Researcher: The target is protease synthase and sporulation negative regulatory protein PAI 1, from Bacillota: MNGSSFLVHEMDYTGGTVTEDIQLRNYKASDYPEYKKLYEDSFSEMRDSLGLPRECCKSYDELASLSDSIFILEENSCILGSVAIYGNEIDDLLVAEGYRNNGYGRRLLRYAVEYLQKRNAERIFLHAADVNEKAVAMYLRNGFVITYSEKMR

The starting design is a 66-residue minibinder: GPTLEEMKKGRYRYKRKEKISPDTRLYSFYAPDGSVVEYEVPADSEEEDEYDDFVIMLRDIRSYDN

Backbone model:
């Protein structure tokens, strides 16, 4: 790693057919307060360390317009996590702090892969920063390979 | 195309950053309508730092659980 720089990896799914039995529902506009908190809490430490604004979630109207692309894991009326699918790209994979390290991230990822496979996606991919070692390791263990990288900072 | 400040307020998504020469970086983003916008930025410049910060905002290190 160059001193203050990092890599952004583009990673492609090359694994087999995925079946994931977790139940997700699409985002709805009434989720905004809880989803915004989840989103911004997920990045607060990293953004603080880089001097970036903590407020980084898309607006209410913007998220509402993307509802069909955003999938929510809900249990007991609480959002435990989410994953977004934009075209053939998996993005915004989030797990609420109290539920991390229980395998939900892997299950959300696998749901997105299955979703795209059932729709005959020609490519299933995502981006990950190399400094997020747990993310990259999880993607590598789950059938993703690094296909492109570029330096940031 | 939109300015960086306009993109910060919109629904842009990161596509790719490329080193197209020693002196030039190319940034690509998906616009809200799915079209691609591109920006050539001098390498090792304040402008490159600003675009990298924007990419970090869009693609930043997302927390998640294994």

What does the site look like?

Modeller: The binder's first strand makes backbone hydrogen bonds to target His127 and Tyr148. Its second helix rests on target Phe6, Leu50, Met152 and Arg153, and the tail that follows passes target Phe43 and Arg47. Every structure and every change in binding here is a prediction, with no measurement behind it. Each mutant is built on, and compared with, the best design so far, the incumbent.

Researcher: What does I61N do?

Modeller: Predicted binding is essentially unchanged, so the start remains the incumbent. In the binder's tail, Ile61 only grazes target Phe43 and Asn132. Asparagine lies against target Asp91 and hydrogen-bonds to the backbone of Asp92 and His127. Those bonds may simply replace ones the amide would make with water.

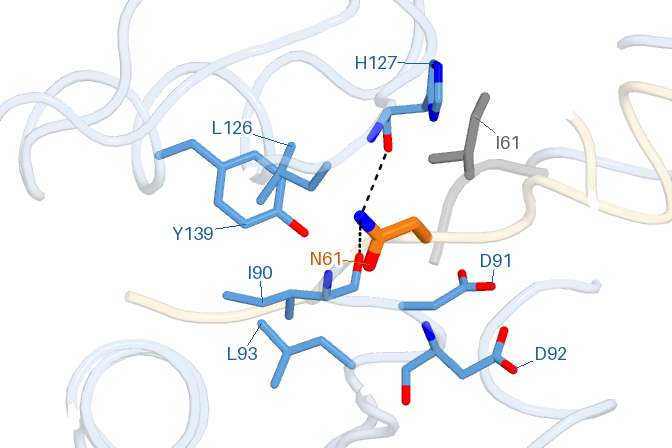
I61N, with the old binder laid onto the new pose, shows the old side chain in gray, the new in orange, and target residues including Asp91, Asp92 and His127 in blue. Dashes in these pictures mark polar contacts in a single prediction; some don't hold up in repeat predictions, and the text doesn't count them.

Researcher: And V55M + I61S + S63N?

Modeller: This mutant has reduced predicted binding. Binder Val55, in the second helix, sits against target Met152, while Ile61 and Ser63 make only glancing contact. Methionine might crowd the valine's space, but the mutant has no reliable pose, and no single edit can be blamed.

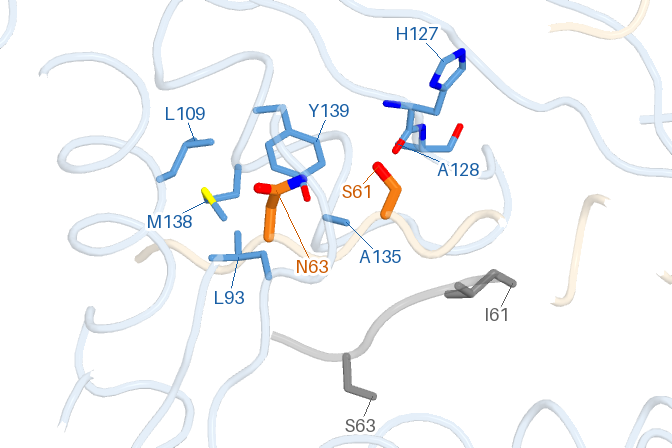
I61S and S63N, with the mutant laid onto the earlier pose, near target Leu93, His127 and Ala128.

Researcher: How about Y14F + I61M + R62N?

Modeller: Predicted binding stays about level. On the binder's first strand, Phe14 keeps tyrosine's contact with target His127 but loses Met152. Binder Met61 reaches target Ala128, while Asn62 gives up most of arginine's contact with target Phe43. A backbone bond from binder Lys19 to target Glu150 replaces one from Lys17 to target Tyr148, so gains and losses may cancel.

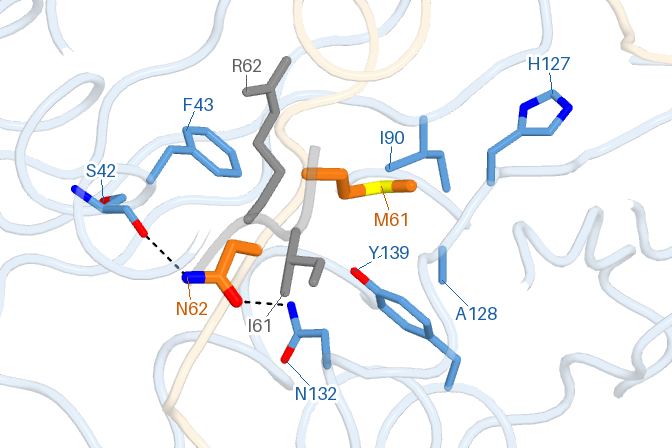
R62N and I61M beside target Phe43, Ala128 and Asn132.

Researcher: What happens with K15L + I56D + N66Q?

Modeller: Predicted binding is greatly reduced, and the complex cannot be modelled with confidence. In the incumbent, Lys15 bonds through its backbone to target His127, Asn66 touches target Met138, and the helical Ile56 nestles against target Phe6, Leu50, Leu52 and Arg153. A carboxylate in that largely nonpolar patch is a plausible cost, though its effect is not isolated.

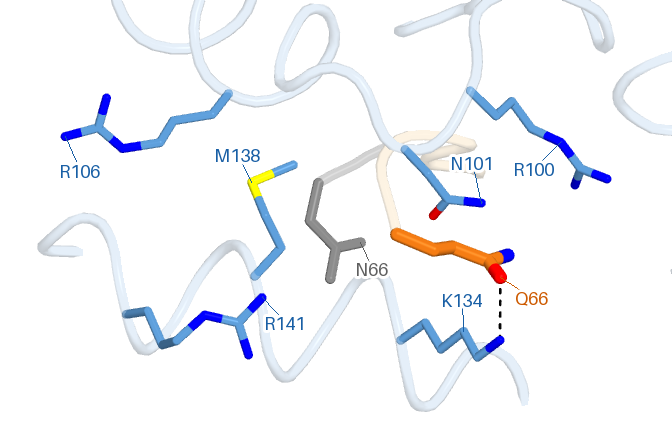
N66Q with target Arg100, Lys134 and Met138.

Researcher: What about D65E?

Modeller: It leaves predicted binding much the same. The tail's Asp65 touches target Val95 and Arg100 and bonds to the backbone of Asn101. The longer glutamate keeps Arg100 but approaches the like charge of target Glu45. Binder Arg62 picks up target Asn132, perhaps compensating.

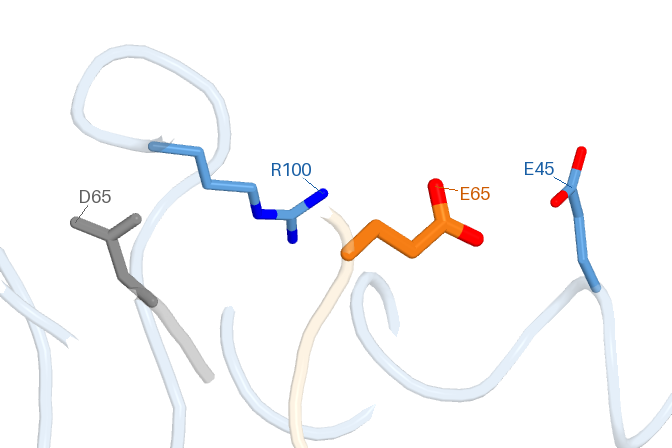
D65E, with the old binder laid onto the new pose, near target Glu45 and Arg100.

Researcher: How does D52N + R59S + Y64F fare?

Modeller: Predicted binding is reduced. In the incumbent's second helix, Asp52 engages target Met152 and Arg153, while Arg59 forms salt bridges with target Glu89 and Asp91 and contacts His127. The tail's Tyr64 merely brushes the target. Losing the helix contacts could matter, but without a dependable pose or separate edits the cause stays open.

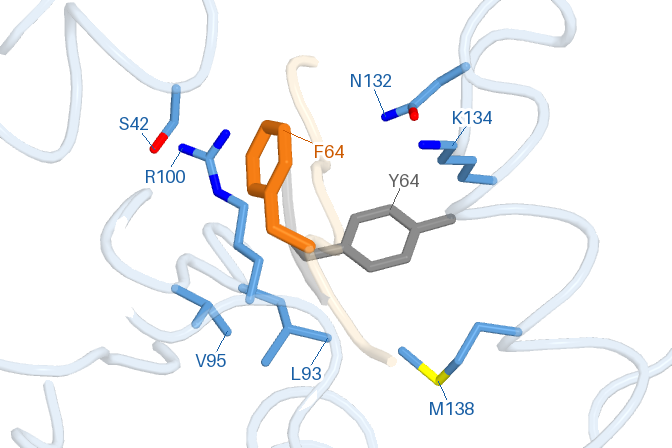
Y64F among target Leu93, Val95, Asn132 and Met138.

Researcher: And R11L + M57D + S63P?

Modeller: There is no appreciable change in predicted binding. Binder position 11, in a loop, trades target Glu62 and Ser65 for Leu66 and Tyr86. Two formerly marginal binder positions engage: Asp57 forms a salt bridge with target Arg47, and Pro63 meets target Ser42 and Phe43. The pose shifts, with binder Arg13 gaining target Asp91, Tyr14 leaving target His127 and Met152 for Glu150, and Lys17 losing its backbone bond to target Tyr148. The strand's losses may offset the gains.

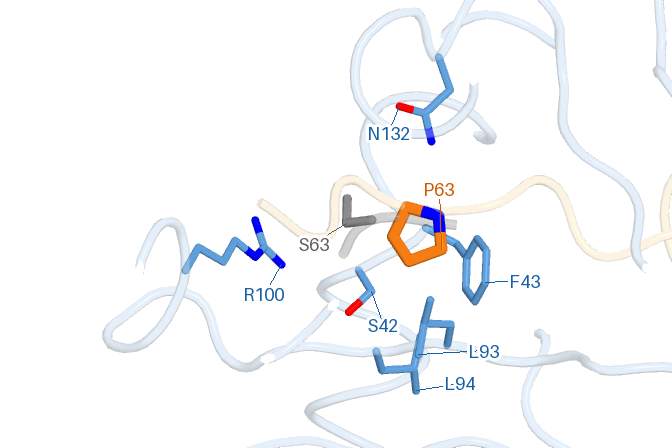
S63P beside target Ser42, Phe43 and Leu93.

Researcher: What does Y30N do?

Modeller: Predicted binding is effectively unchanged. Neither residue at this position on the binder's second strand holds a steady contact with the target, which probably explains the tolerance. New tail contacts with target Tyr39, Ala128 and Lys134 bring no evident benefit.

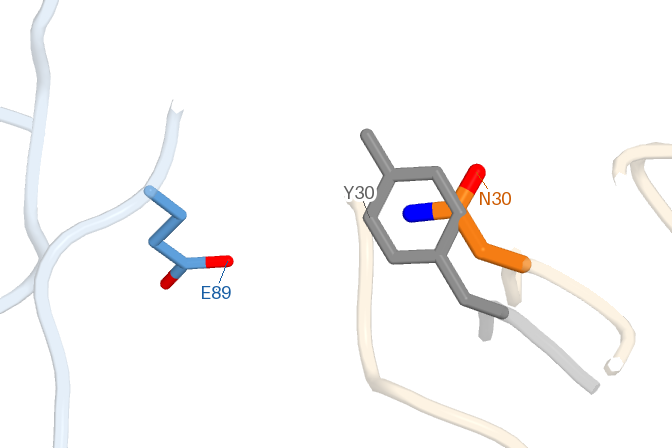
Y30N shown with target Glu89.

Researcher: And Y14L?

Modeller: That edit reduces predicted binding and leaves the pose uncertain. Binder Tyr14 lies against target His127 and Met152. Since phenylalanine is tolerated here, albeit alongside other edits, the flat aromatic ring seems to matter more than the hydroxyl, and a branched leucine may not reproduce its fit.

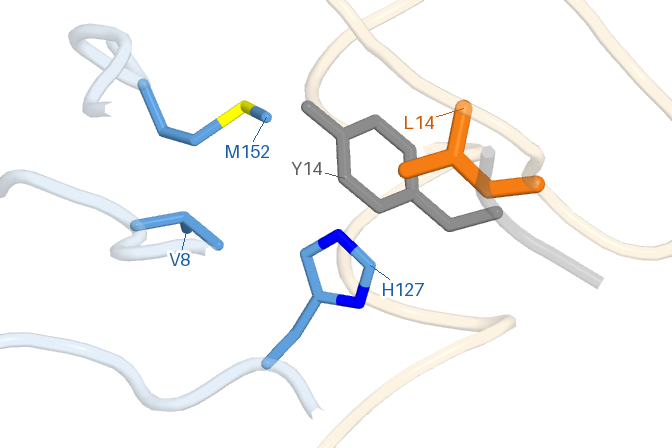
Y14L with target Val8, His127 and Met152.

Researcher: What comes of D52S?

Modeller: Predicted binding is sharply reduced, with no trustworthy pose. Binder Asp52 rests on target Met152 and Arg153 and hydrogen-bonds to the latter's backbone. Serine is shorter and uncharged, so it may fail to secure the helix against this end of the target. The reduction in the mutant containing D52N also fits a preference for the carboxylate.

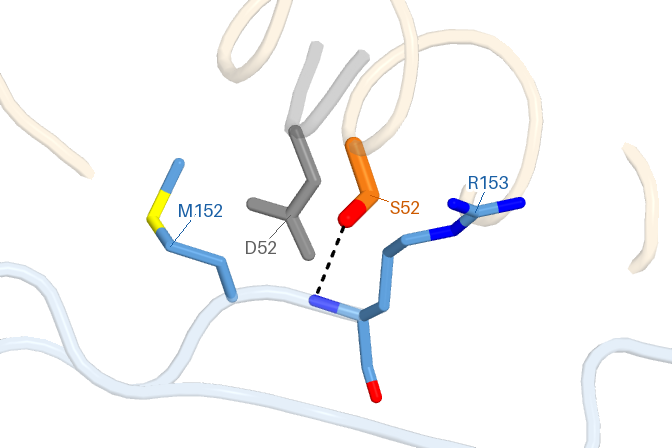
D52S beside target Met152 and Arg153.

Researcher: What about R11L?

Modeller: Predicted binding is improved, and this mutant becomes the incumbent. Binder Arg11 touches target Glu62 and hydrogen-bonds to Ser65. Leucine keeps Glu62 and exchanges the bond for contact with target Leu66, while binder Ile61 settles against target His127. Nonpolar packing on this target helix seems useful, and the companion edits may mask that benefit in R11L + M57D + S63P.

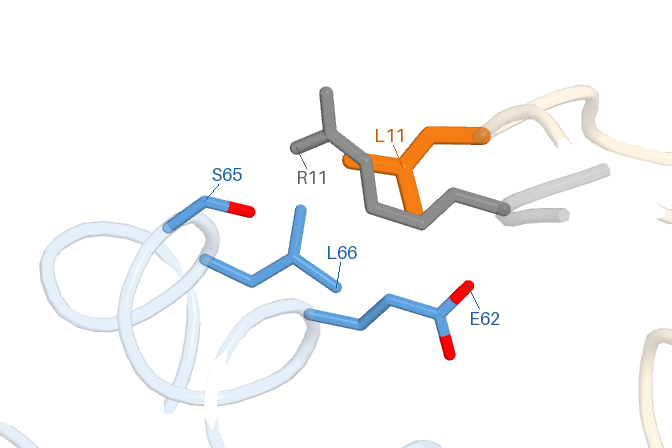
R11L with target Glu62, Ser65 and Leu66.

Researcher: How does R13M + K19Y + N66D compare?

Modeller: It shows a large reduction in predicted binding. On the incumbent's first strand, Arg13 lies against target Tyr86 and pairs with Glu89, while Lys19 only skims target Tyr148 and Glu150. The terminal Asn66 makes a backbone bond to target Asn101. Methionine cannot keep the salt bridge, which may contribute, but the edits come together and yield no reliable pose.

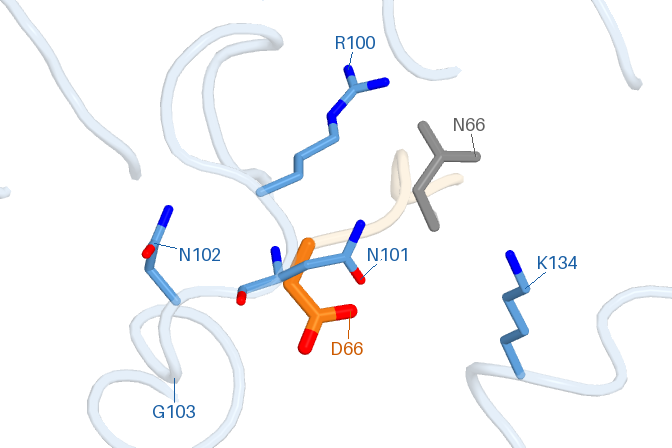
N66D, with the mutant laid onto the earlier pose, near target Arg100, Asn101 and Lys134.

Researcher: And D60R?

Modeller: Predicted binding is reduced. Binder Asp60, just beyond the second helix, touches target Phe43 and forms a salt bridge with Arg47. Arginine retains only Phe43, although binder Asp52 gains contact with target Arg153. Replacing an attraction with a positive charge near Arg47 is the likely cost.

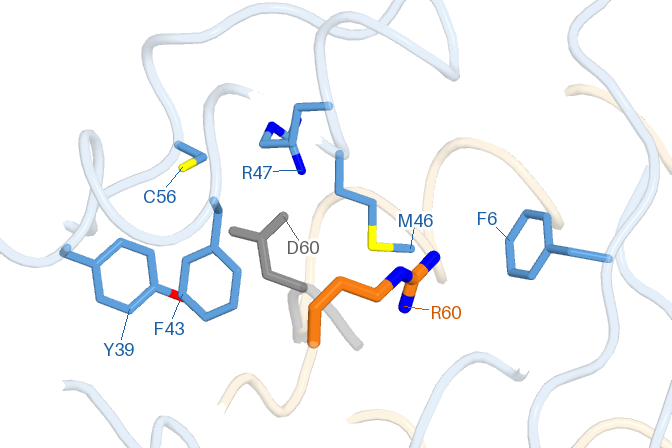
D60R among target Phe43, Met46 and Arg47.

Researcher: What happens with R59L + D60F + I61G?

Modeller: Predicted binding is greatly improved, making this the incumbent, with R11L retained. Binder Leu59 gives up arginine's salt bridges to target Glu89 and Asp91 and lies on Val8 and His127. Binder Phe60 loses the salt bridge to target Arg47 but fits among Phe6, Phe43, Met46, Leu50 and Ala129. Binder Gly61 drops isoleucine's contacts with target His127 and Ala128, and both it and Phe60 bond through their backbones to Arg47.

The pose shifts: binder Arg62 leaves target Ser42 and Phe43 for a backbone bond with Cys56, and binder Ile56 leaves target Leu52. Burying a ring in a hydrophobic pocket plausibly outweighs the lost charge pairs, with glycine perhaps letting the chain turn, but the credit belongs to the three edits together.

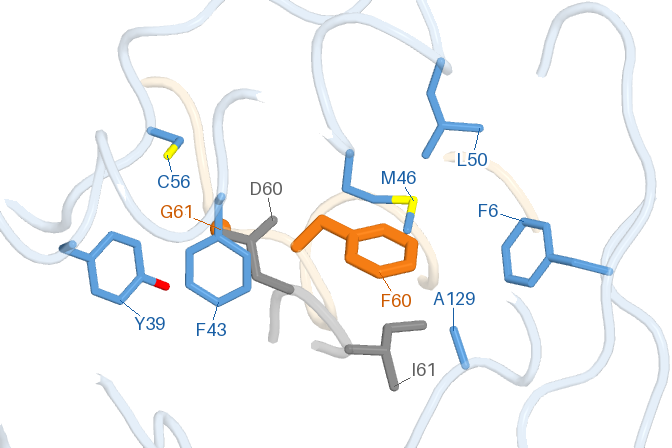
D60F and I61G with target Phe6, Phe43, Met46, Leu50 and Ala129.

Researcher: How about R13K + Y30H + F60A?

Modeller: The combination reduces predicted binding. Binder Ala60 keeps only target Met46 from the ring's contacts. Binder Lys13 still touches target Tyr86 but pairs with Asp91 instead of Glu89, and His30 loses tyrosine's faint contacts. As the pose moves, binder Leu11 loses target Leu66 and Ile56 gains target Met152. An underfilled pocket is a reasonable explanation, though the other edits may contribute.

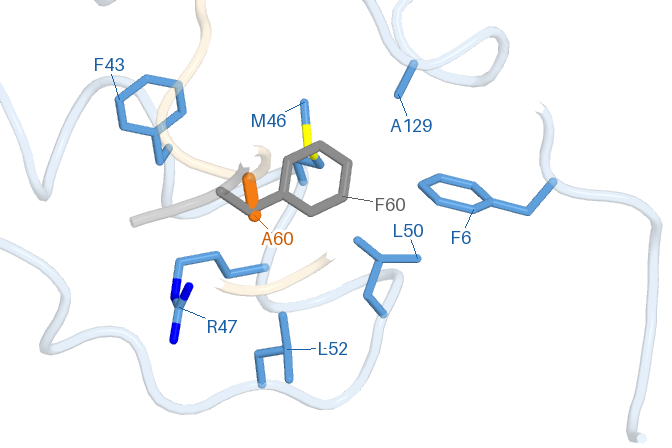
F60A among target Phe6, Phe43, Met46 and Leu50.

Researcher: What does R25F do?

Modeller: Predicted binding is about the same, so the edit is not kept. Arg25, on the binder's second strand, has no lasting target contact, whereas phenylalanine touches target Glu150. A ring against a charged side chain probably offers little hydrophobic gain.

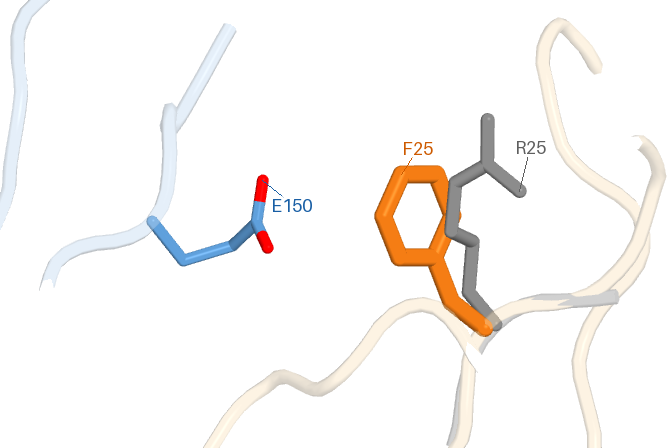
R25F beside target Glu150.

Researcher: And K17I + F60G + G61S?

Modeller: Here predicted binding is strongly reduced. Binder Ile17 keeps lysine's contacts with target Tyr148, Glu150 and Met152 but loses the hydrogen bond to the Lys151 backbone. Binder Gly60 has no side chain for the pocket, and Ser61 bonds to the backbone of target Ile90. In the shifted pose, the tail's bonds to target Arg47 and Cys56 vanish, and binder Tyr14 trades target Met152 for Val8. New contacts from binder Arg25 and Asp53 apparently cannot compensate. The result fits an important role for positions 60 and 61 without isolating either.

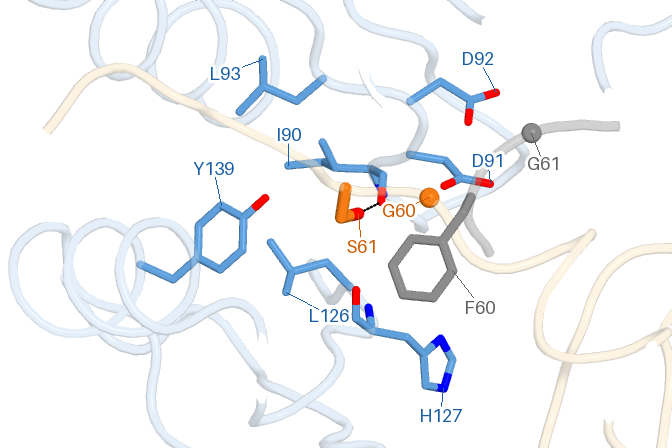
F60G and G61S, with the old binder laid onto the new pose, near target Ile90, Asp91, Asp92 and His127.

Researcher: Which design ranks highest overall?

Modeller: The one carrying R11L + R59L + D60F + I61G, with a confidently modelled interface and greatly improved predicted binding over the start: GPTLEEMKKGLYRYKRKEKISPDTRLYSFYAPDGSVVEYEVPADSEEEDEYDDFVIMLLFGRSYDN

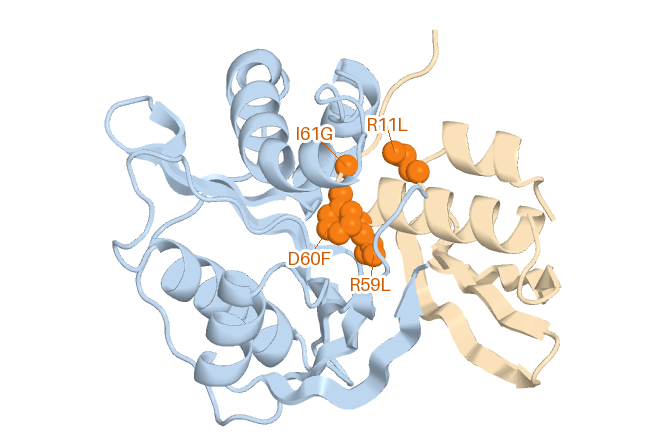
The whole final complex, with the target pale blue, the binder pale orange, and side chains that differ from the start as orange spheres.

Researcher: What does this target want from a binder?

Modeller: The predictions favor hydrophobic packing framed by specific polar contacts. On the binder, that means leucine at 11 against target Leu66 and, as a set, leucine at 59, phenylalanine at 60 in the pocket around target Phe6, Phe43 and Met46, and glycine at 61 beside target Arg47. They also favor an aromatic ring at 14 against target His127, and aspartate at 52 by target Arg153. Less directly, they support keeping Arg13 paired with target Glu89, the strand's backbone bonds at 15 and 17, and nonpolar Val55 and Ile56.

They disfavor leucine at 14, serine at 52 and arginine at 60, and, judging from combined edits, a tiny residue at 60 or a negative charge at 56. Edits at 25, 30 and 65 make little predicted difference, even when they add contacts.